The starting design was a 112-residue nanobody directed against a MarR-family DNA-binding transcriptional regulator from Bacillales. All structures and binding effects described here were predicted by computation, and none was measured.

Target sequence: MHDTRDEAIGLFTSNTVKNIIRYLSVNIKNYDITPEQWTVLKRLSENDGINQKELANKAEKDQPTVTRILDILERKELVIKKKNEEDRRSFILFITDKGTALKEELTPVIEALWEENILAGISEEELEVYRKVLVKMNENLEKC

Starting nanobody: EVQLVESGGGLVQAGGSLRLSCVASGITLGNGPTAWYRQPPGNERDWVATIAGSRAGYADSVKGRFTVSRDNAKNTLYLQMNSLEPEDTATYYCWDPPNKIWGQGTLVTVSS

Modelled complex:
Amino acid sequence: MHDTRDEAIGLFTSNTVKNIIRYLSVNIKNYDITPEQWTVLKRLSENDGINQKELANKAEKDQPTVTRILDILERKELVIKKKNEEDRRSFILFITDKGTALKEELTPVIEALWEENILAGISEEELEVYRKVLVKMNENLEKC
Amino acid sequence: EVQLVESGGGLVQAGGSLRLSCVASGITLGNGPTAWYRQPPGNERDWVATIAGSRAGYADSVKGRFTVSRDNAKNTLYLQMNSLEPEDTATYYCWDPPNKIWGQGTLVTVSS
Repeated sequence: MHDTRDEAIGLFTSNTVKNIIRYLSVNIKNYDITPEQWTVLKRLSENDGINQKELANKAEKDQPTVTRILDILERKELVIKKKNEEDRRSFILFITDKGTALKEELTPVIEALWEENILAGISEEELEVYRKVLVKMNENLEKC
Repeated sequence: EVQLVESGGGLVQAGGSLRLSCVASGITLGNGPTAWYRQPPGNERDWVATIAGSRAGYADSVKGRFTVSRDNAKNTLYLQMNSLEPEDTATYYCWDPPNKIWGQGTLVTVSS
């Protein structure tokens, strides 16, 4: 198949995302948490006491994925699920003290990996343009 | 061979300051994550501060009073502790997550 400029953009984006995830995974493995689990934990720490549908929306993940991740986080004692008295099919979710400590310890680590490694040498102007392009692409896809 | 050695603890009056050091040998701290924890008497070990690259994070109880820093030429992590309170009394440990190594600790006692 012949790669056009537009198809090459898709391949580069996909490969870059894979490289970012691999890089983060390697550098945080000794904290016993994956990048996907980190995203869910962080969003819950910012929005304690919400249900899994609300958390899925804030983490920008589908609800089955978030449910699987929450089971893992609960086994690690980083989150607690409580029965939702108003909706028996859902849980009200809270971060634990252990979860909060991990989130606070890992935050400067994750920030350094992004600022000093992943985004190194990229100007604020370039990043702003990149963000605008991504927003527009997502808007185009949501309207399909 | 691989070890972290804390020093600089001691007795200090409330409102005073101390600077703790953690010298690494057998490993290079570099820009990787390194942290301070503390264990108050009769309690569990609590996270205090982390440095990773040029970024630092602090537990709420010490924000504005403690500063973590690193001197890579000396392979040493520091914790500057200002405005000390009796509740800061603890054994302070350095922790190197990449290598899963703890120091042996240095005792800080803050008298009222």

Residues are numbered sequentially along each chain, not by an antibody scheme. The nanobody sat against a helical, largely acidic surface. Its CDR1 residue P33 rested on the target's Y31 and V109, CDR2 ran along the target from P108 to E116, and CDR3 met the target's N30 and Y31. From the framework, Y37 hydrogen-bonded to the target's E105, W47 lay against E104 and E105, and D60 sat near the like-charged E104.

Each mutant was made from the best design so far, called the parent, and compared with it. Mutations always refer to the nanobody.

The first mutant, G57S, replaced a CDR2 glycine that grazed the target's P108. The modeled complex suggested that it loosened binding. The mutant could not be placed on the target with confidence, so its contacts were unknown. Glycine has no side chain and allows unusual backbone angles, and either property may have mattered here.

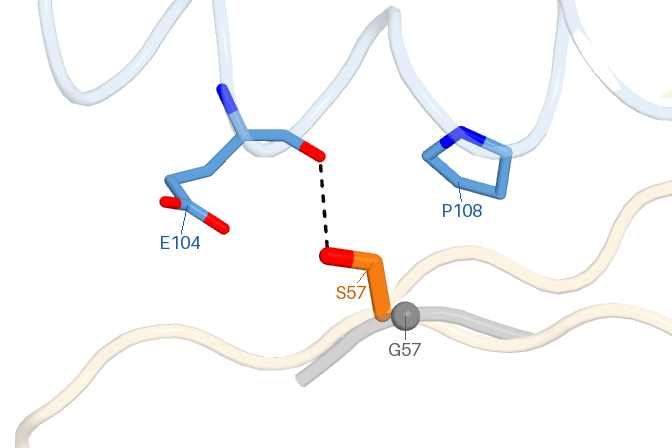
G57S near the target's E104 and P108, with the old side chain in gray, the new one in orange and target residues in blue. The close-ups each come from a single predicted structure, whose polar contacts are dashed; the text follows the consensus of the predictions, so the two can differ.

G53E+P98W altered two loops. G53 in CDR2 had lightly touched the target's A112 and E116, and the backbone of P98 in CDR3 had hydrogen-bonded to the target's N30. After these mutations, predicted affinity was far lower, and no reliable pose emerged. The glutamate may have been repelled by E116, or the tryptophan may have been too bulky, but the pair could not separate these explanations.

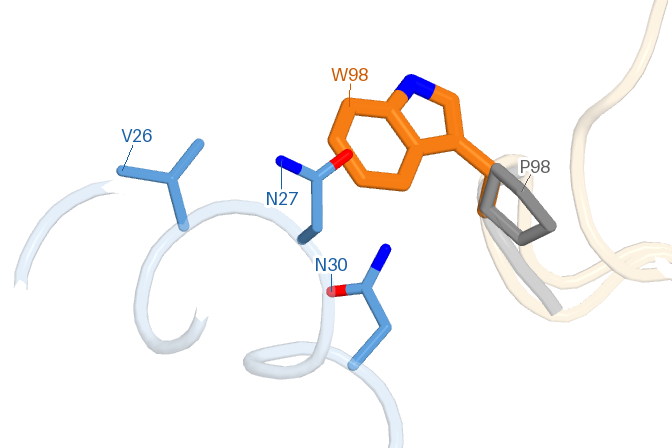
P98W laid onto the parent's pose, near the target's V26, N27 and N30.

P98R changed only the proline whose backbone bonded to the target's N30. The change was predicted to be neutral for binding. Arginine kept that bond, although the nanobody's Y37 lost its packing against E105. A contact made through the backbone can survive a very different side chain, which probably explained the tolerance.

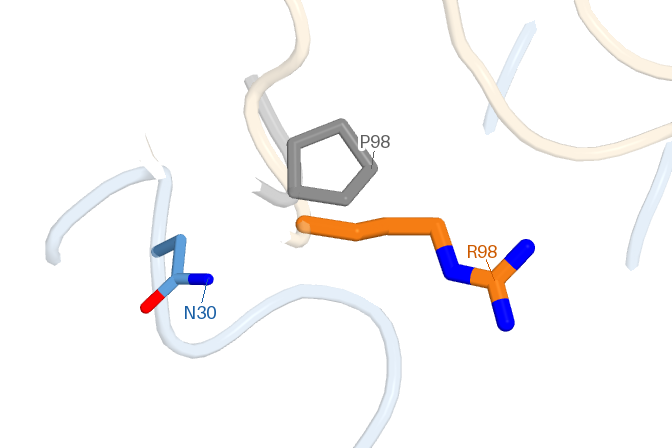
P98R beside the target's N30.

P97Q replaced the neighboring CDR3 proline, which lay against the target's Y31 and also made a backbone hydrogen bond to N30. This mutant looked like a worse binder than the parent in the prediction, and its placement was uncertain. A longer, polar side chain may have fitted poorly against the aromatic ring of Y31.

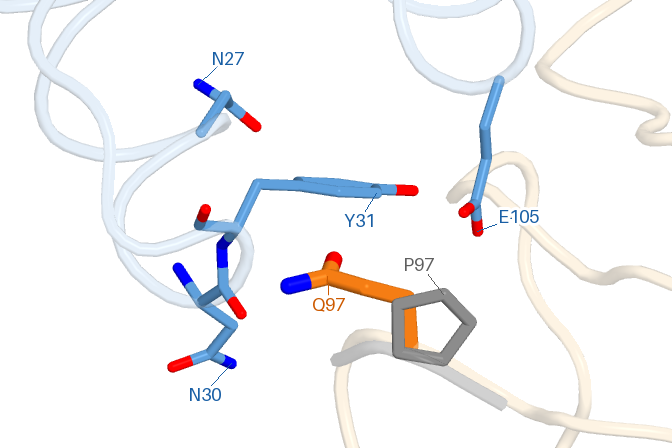
P97Q superimposed on the parent's pose, among the target's N27, N30, Y31 and E105.

R55N shortened a CDR2 arginine that lay across the target's P108, E111 and A112 and formed salt bridges with E111 and E115. The computed verdict was neutral for binding. Asparagine still touched P108 and hydrogen-bonded to E115. The salt bridges were apparently worth less than they looked, as often happens where water competes for charged groups.

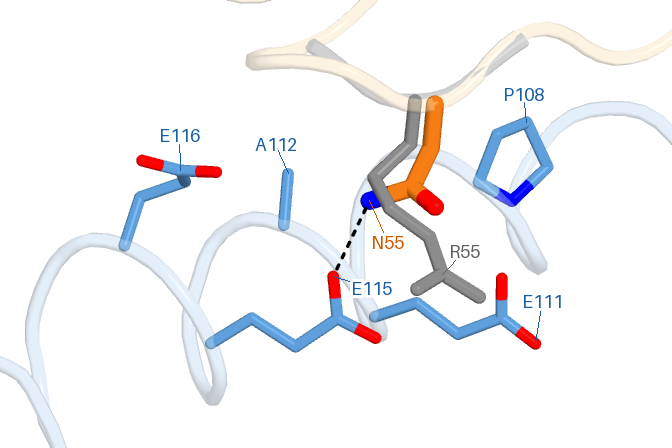
R55N with the target's P108, E111, A112, E115 and E116.

G57E put an acidic side chain on the glycine that skimmed the target's P108. Predicted binding was severely impaired, and the model found no convincing arrangement of the complex. Glutamate is larger than serine and would bring negative charge toward the target's E104 and E111, so both crowding and repulsion were plausible.

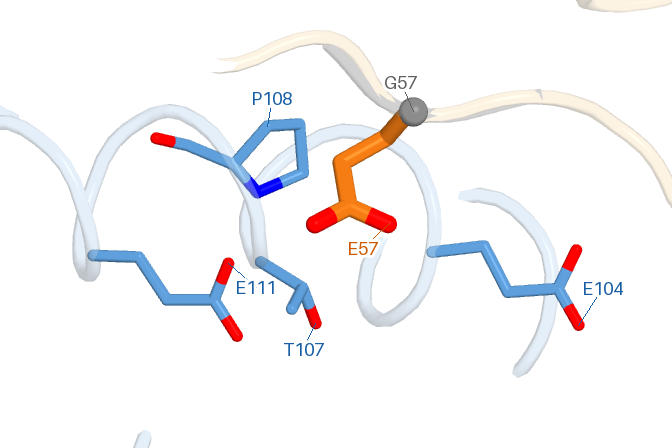
G57E overlaid on the parent's pose, near the target's E104, T107, P108 and E111.

G53Q lengthened the CDR2 glycine that brushed the target's A112 and E116. The modeled complex suggested no real change in binding. Glutamine settled against both residues and hydrogen-bonded to the target's N117, while the nanobody's R55 lost contact with P108, perhaps offsetting the gain. Since a side chain of glutamate's size fitted here, the loss with G53E+P98W more likely came from the charge, the tryptophan or both.

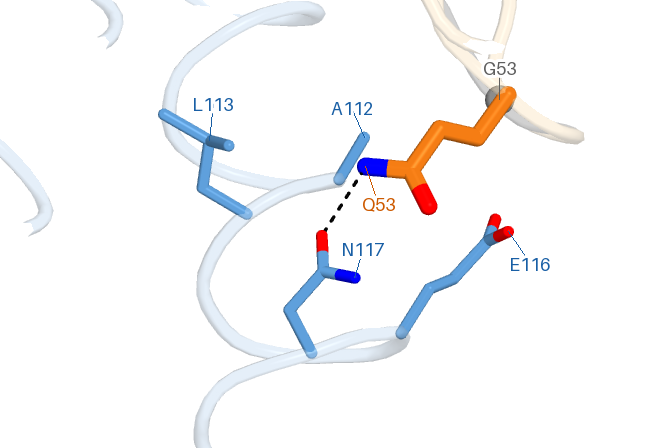
G53Q with the target's A112, L113, E116 and N117.

G57I offered a branched, hydrophobic side chain in place of the glycine beside the target's P108. After this mutation, predicted affinity was much lower, with no trustworthy pose. Polar, acidic and hydrophobic replacements had now all fared worse, so charge alone could not be the explanation. Lack of room fitted best, because the smallest, serine, cost the least.

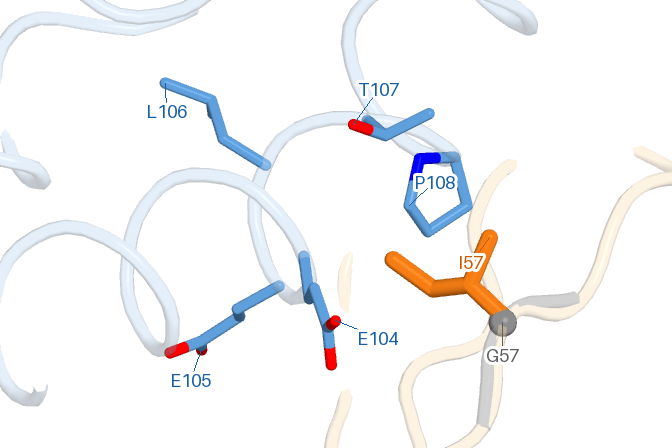
G57I laid onto the parent's pose, beside the target's E104, E105, L106, T107 and P108.

P98G removed the ring from the CDR3 residue whose backbone bonded to the target's N30. The change was neutral for computed binding. Glycine kept only a faint contact with N30, and the nanobody's Y37 again lost its packing against E105. Neither the proline ring nor this particular hydrogen bond seemed essential.

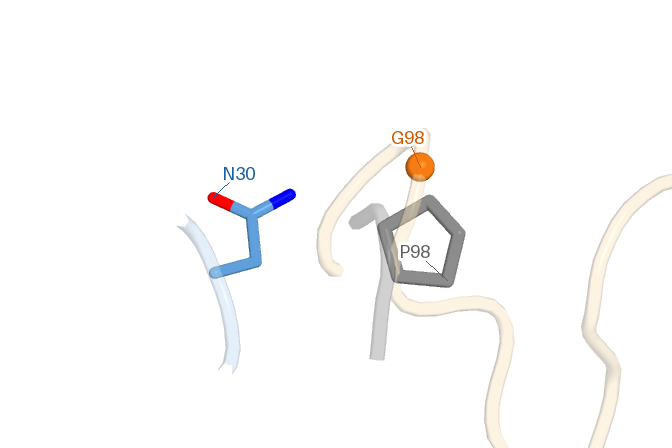
P98G beside the target's N30.

S54A removed the hydroxyl from a CDR2 serine that hydrogen-bonded to the target's E116 through both side chain and backbone. The modeled mutant looked like neither a better nor a worse binder than the parent. Alanine retained the backbone bond, which suggested that the hydroxyl had added little.

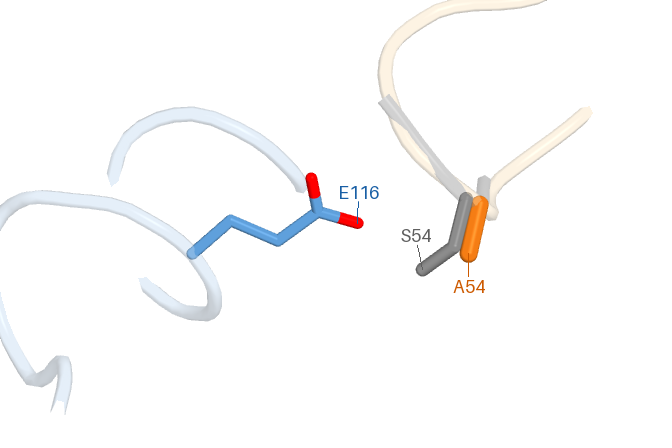
S54A beside the target's E116.

A56T enlarged a CDR2 alanine in glancing contact with the target's P108. The prediction judged it stabilizing for binding, and this mutant became the parent. Threonine touched P108 just as lightly, so the contacts did not explain the gain. Its branched side chain may have steadied the local backbone.

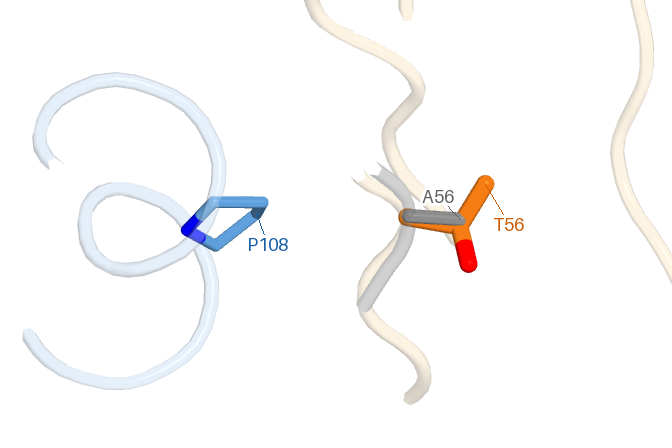
A56T beside the target's P108.

A52V+R55F made CDR2 more hydrophobic. A52 had rested on the target's V109, and R55 had spanned P108, E111 and A112 while pairing with E111 and E115. Predicted binding was badly impaired, and the mutant had no dependable pose. Valine may have crowded V109, or phenylalanine may have suited the acidic patch poorly. Neither was tested alone.

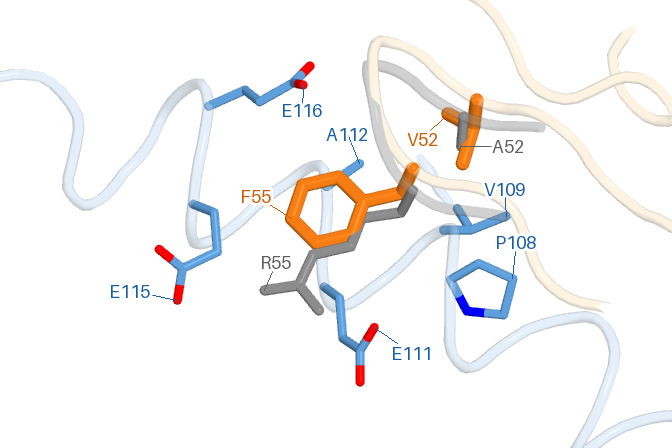
A52V+R55F with the target's P108, V109, E111, A112, E115 and E116.

S54T+Y58F combined two conservative CDR2 mutations, at the serine bonded to the target's E116 and at a tyrosine just within reach of E104. The modeled complex suggested that binding was unchanged. Threonine kept the serine's hydrogen bonds and added packing against E116, while phenylalanine remained marginal to E104. The parent's interactions were largely reproduced, which likely accounted for the similar result.

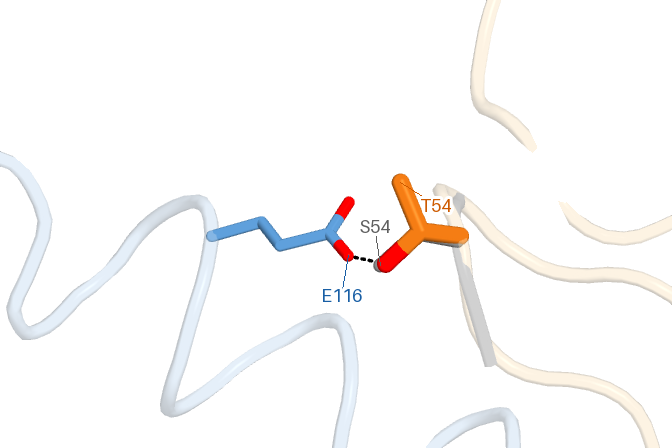
S54T beside the target's E116.

K100D reversed the charge of a CDR3 lysine that leaned on the target's N30. After this mutation, predicted affinity was higher, and the mutant became the parent, carrying A56T with it. Aspartate still touched N30. Elsewhere in the nanobody, W95 gained packing against the target's N30 and Y31, while T50 lost its contact with P108. The shorter side chain may have let the tryptophan settle in, and the negative charge may have suited the target's nearby K29.

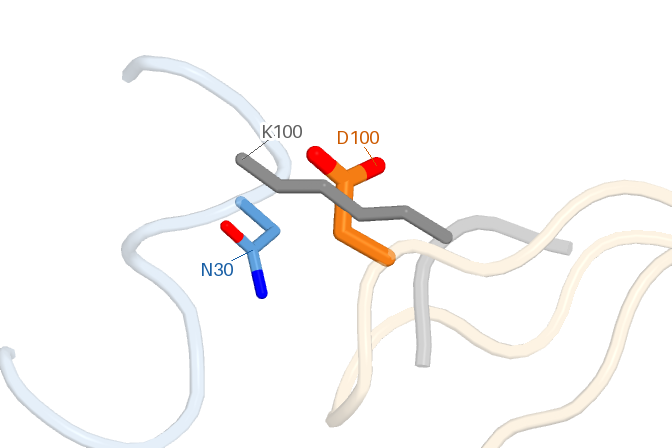
K100D beside the target's N30.

R55K+P97A changed CDR2 and CDR3 together. In this parent, R55 touched the target's P108 and E111 and formed salt bridges with E111 and E115, while P97 lay against Y31 and bonded to N30 through its backbone. The combination was predicted to help binding, and both mutations were carried forward. Lysine lay across P108, E111 and A112, keeping only the E115 salt bridge. Alanine preserved the proline's contacts, consistent with a preference for a compact residue beside Y31. Neither mutation could be credited separately.

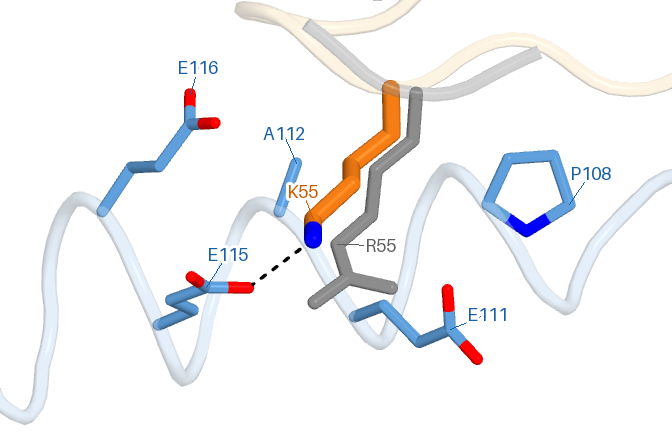
R55K with the target's P108, E111, A112, E115 and E116.

S54T+P98R revisited, in the new parent, the serine hydrogen-bonded to the target's E116 and the proline whose backbone bonded to N30. The mutant looked no better or worse than the parent in predicted binding. All those bonds persisted, and threonine again added packing against E116. Both positions still appeared permissive.

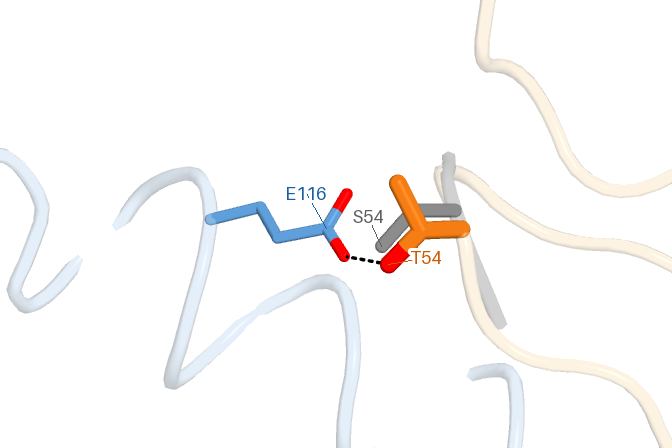
S54T, from the S54T+P98R mutant, beside the target's E116.

D100R placed a long, positive side chain where aspartate had rested against the target's N30. The computed verdict was strongly destabilizing for binding. Arginine touched N30 and even added a hydrogen bond to it, but the nanobody's W95 lost its own contact with N30. Lysine and arginine had both fared worse than aspartate, suggesting that length, positive charge near the target's K29, or both were unfavorable. An extra hydrogen bond was no guarantee of improvement.

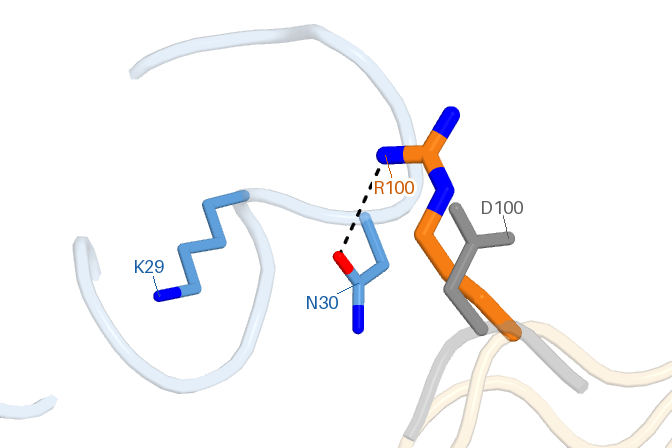
D100R near the target's K29 and N30.

The best design overall was therefore R55K+A56T+P97A+K100D. It was predicted to bind far better than the starting nanobody, and its interface was modeled with confidence.

Final nanobody: EVQLVESGGGLVQAGGSLRLSCVASGITLGNGPTAWYRQPPGNERDWVATIAGSKTGYADSVKGRFTVSRDNAKNTLYLQMNSLEPEDTATYYCWDAPNDIWGQGTLVTVSS

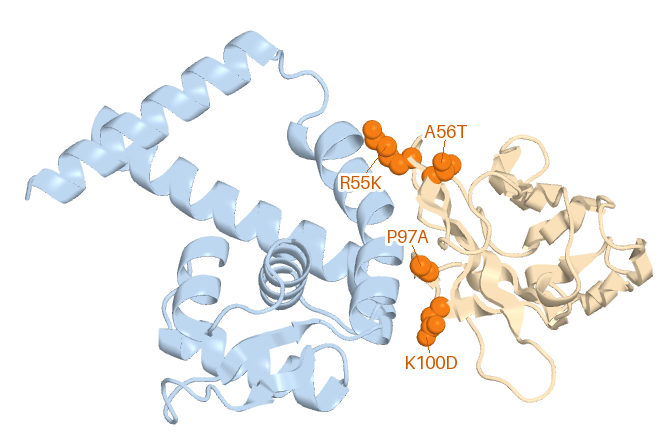
The final complex, with the target in pale blue, the nanobody in pale orange and the side chains that differ from the start as orange spheres.

Against this target, the predictions favored a CDR3 fitted closely to the target's N30 and Y31, with W95 against both, a compact alanine or proline at 97, and a short, acidic aspartate at 100. In CDR2 they favored glycine at 57 and threonine at 56, both beside the target's P108. Position 55 accepted polar or basic side chains able to reach the target's E115, with lysine in the best design. The nanobody's P33 and A52 on V109, Y37 on E105 and W47 on E104 and E105 completed the interface, though none was varied alone.

Position 54 accepted serine, alanine or threonine, each keeping the backbone bond to the target's E116. Position 98 accepted proline, glycine or arginine, and 53 tolerated glutamine. The predictions argued against a side chain at 57, glutamine at 97, long basic residues at 100, and the combinations G53E+P98W and A52V+R55F. Although the site was largely acidic, they favored local fit over simply adding positive charge or more contacts.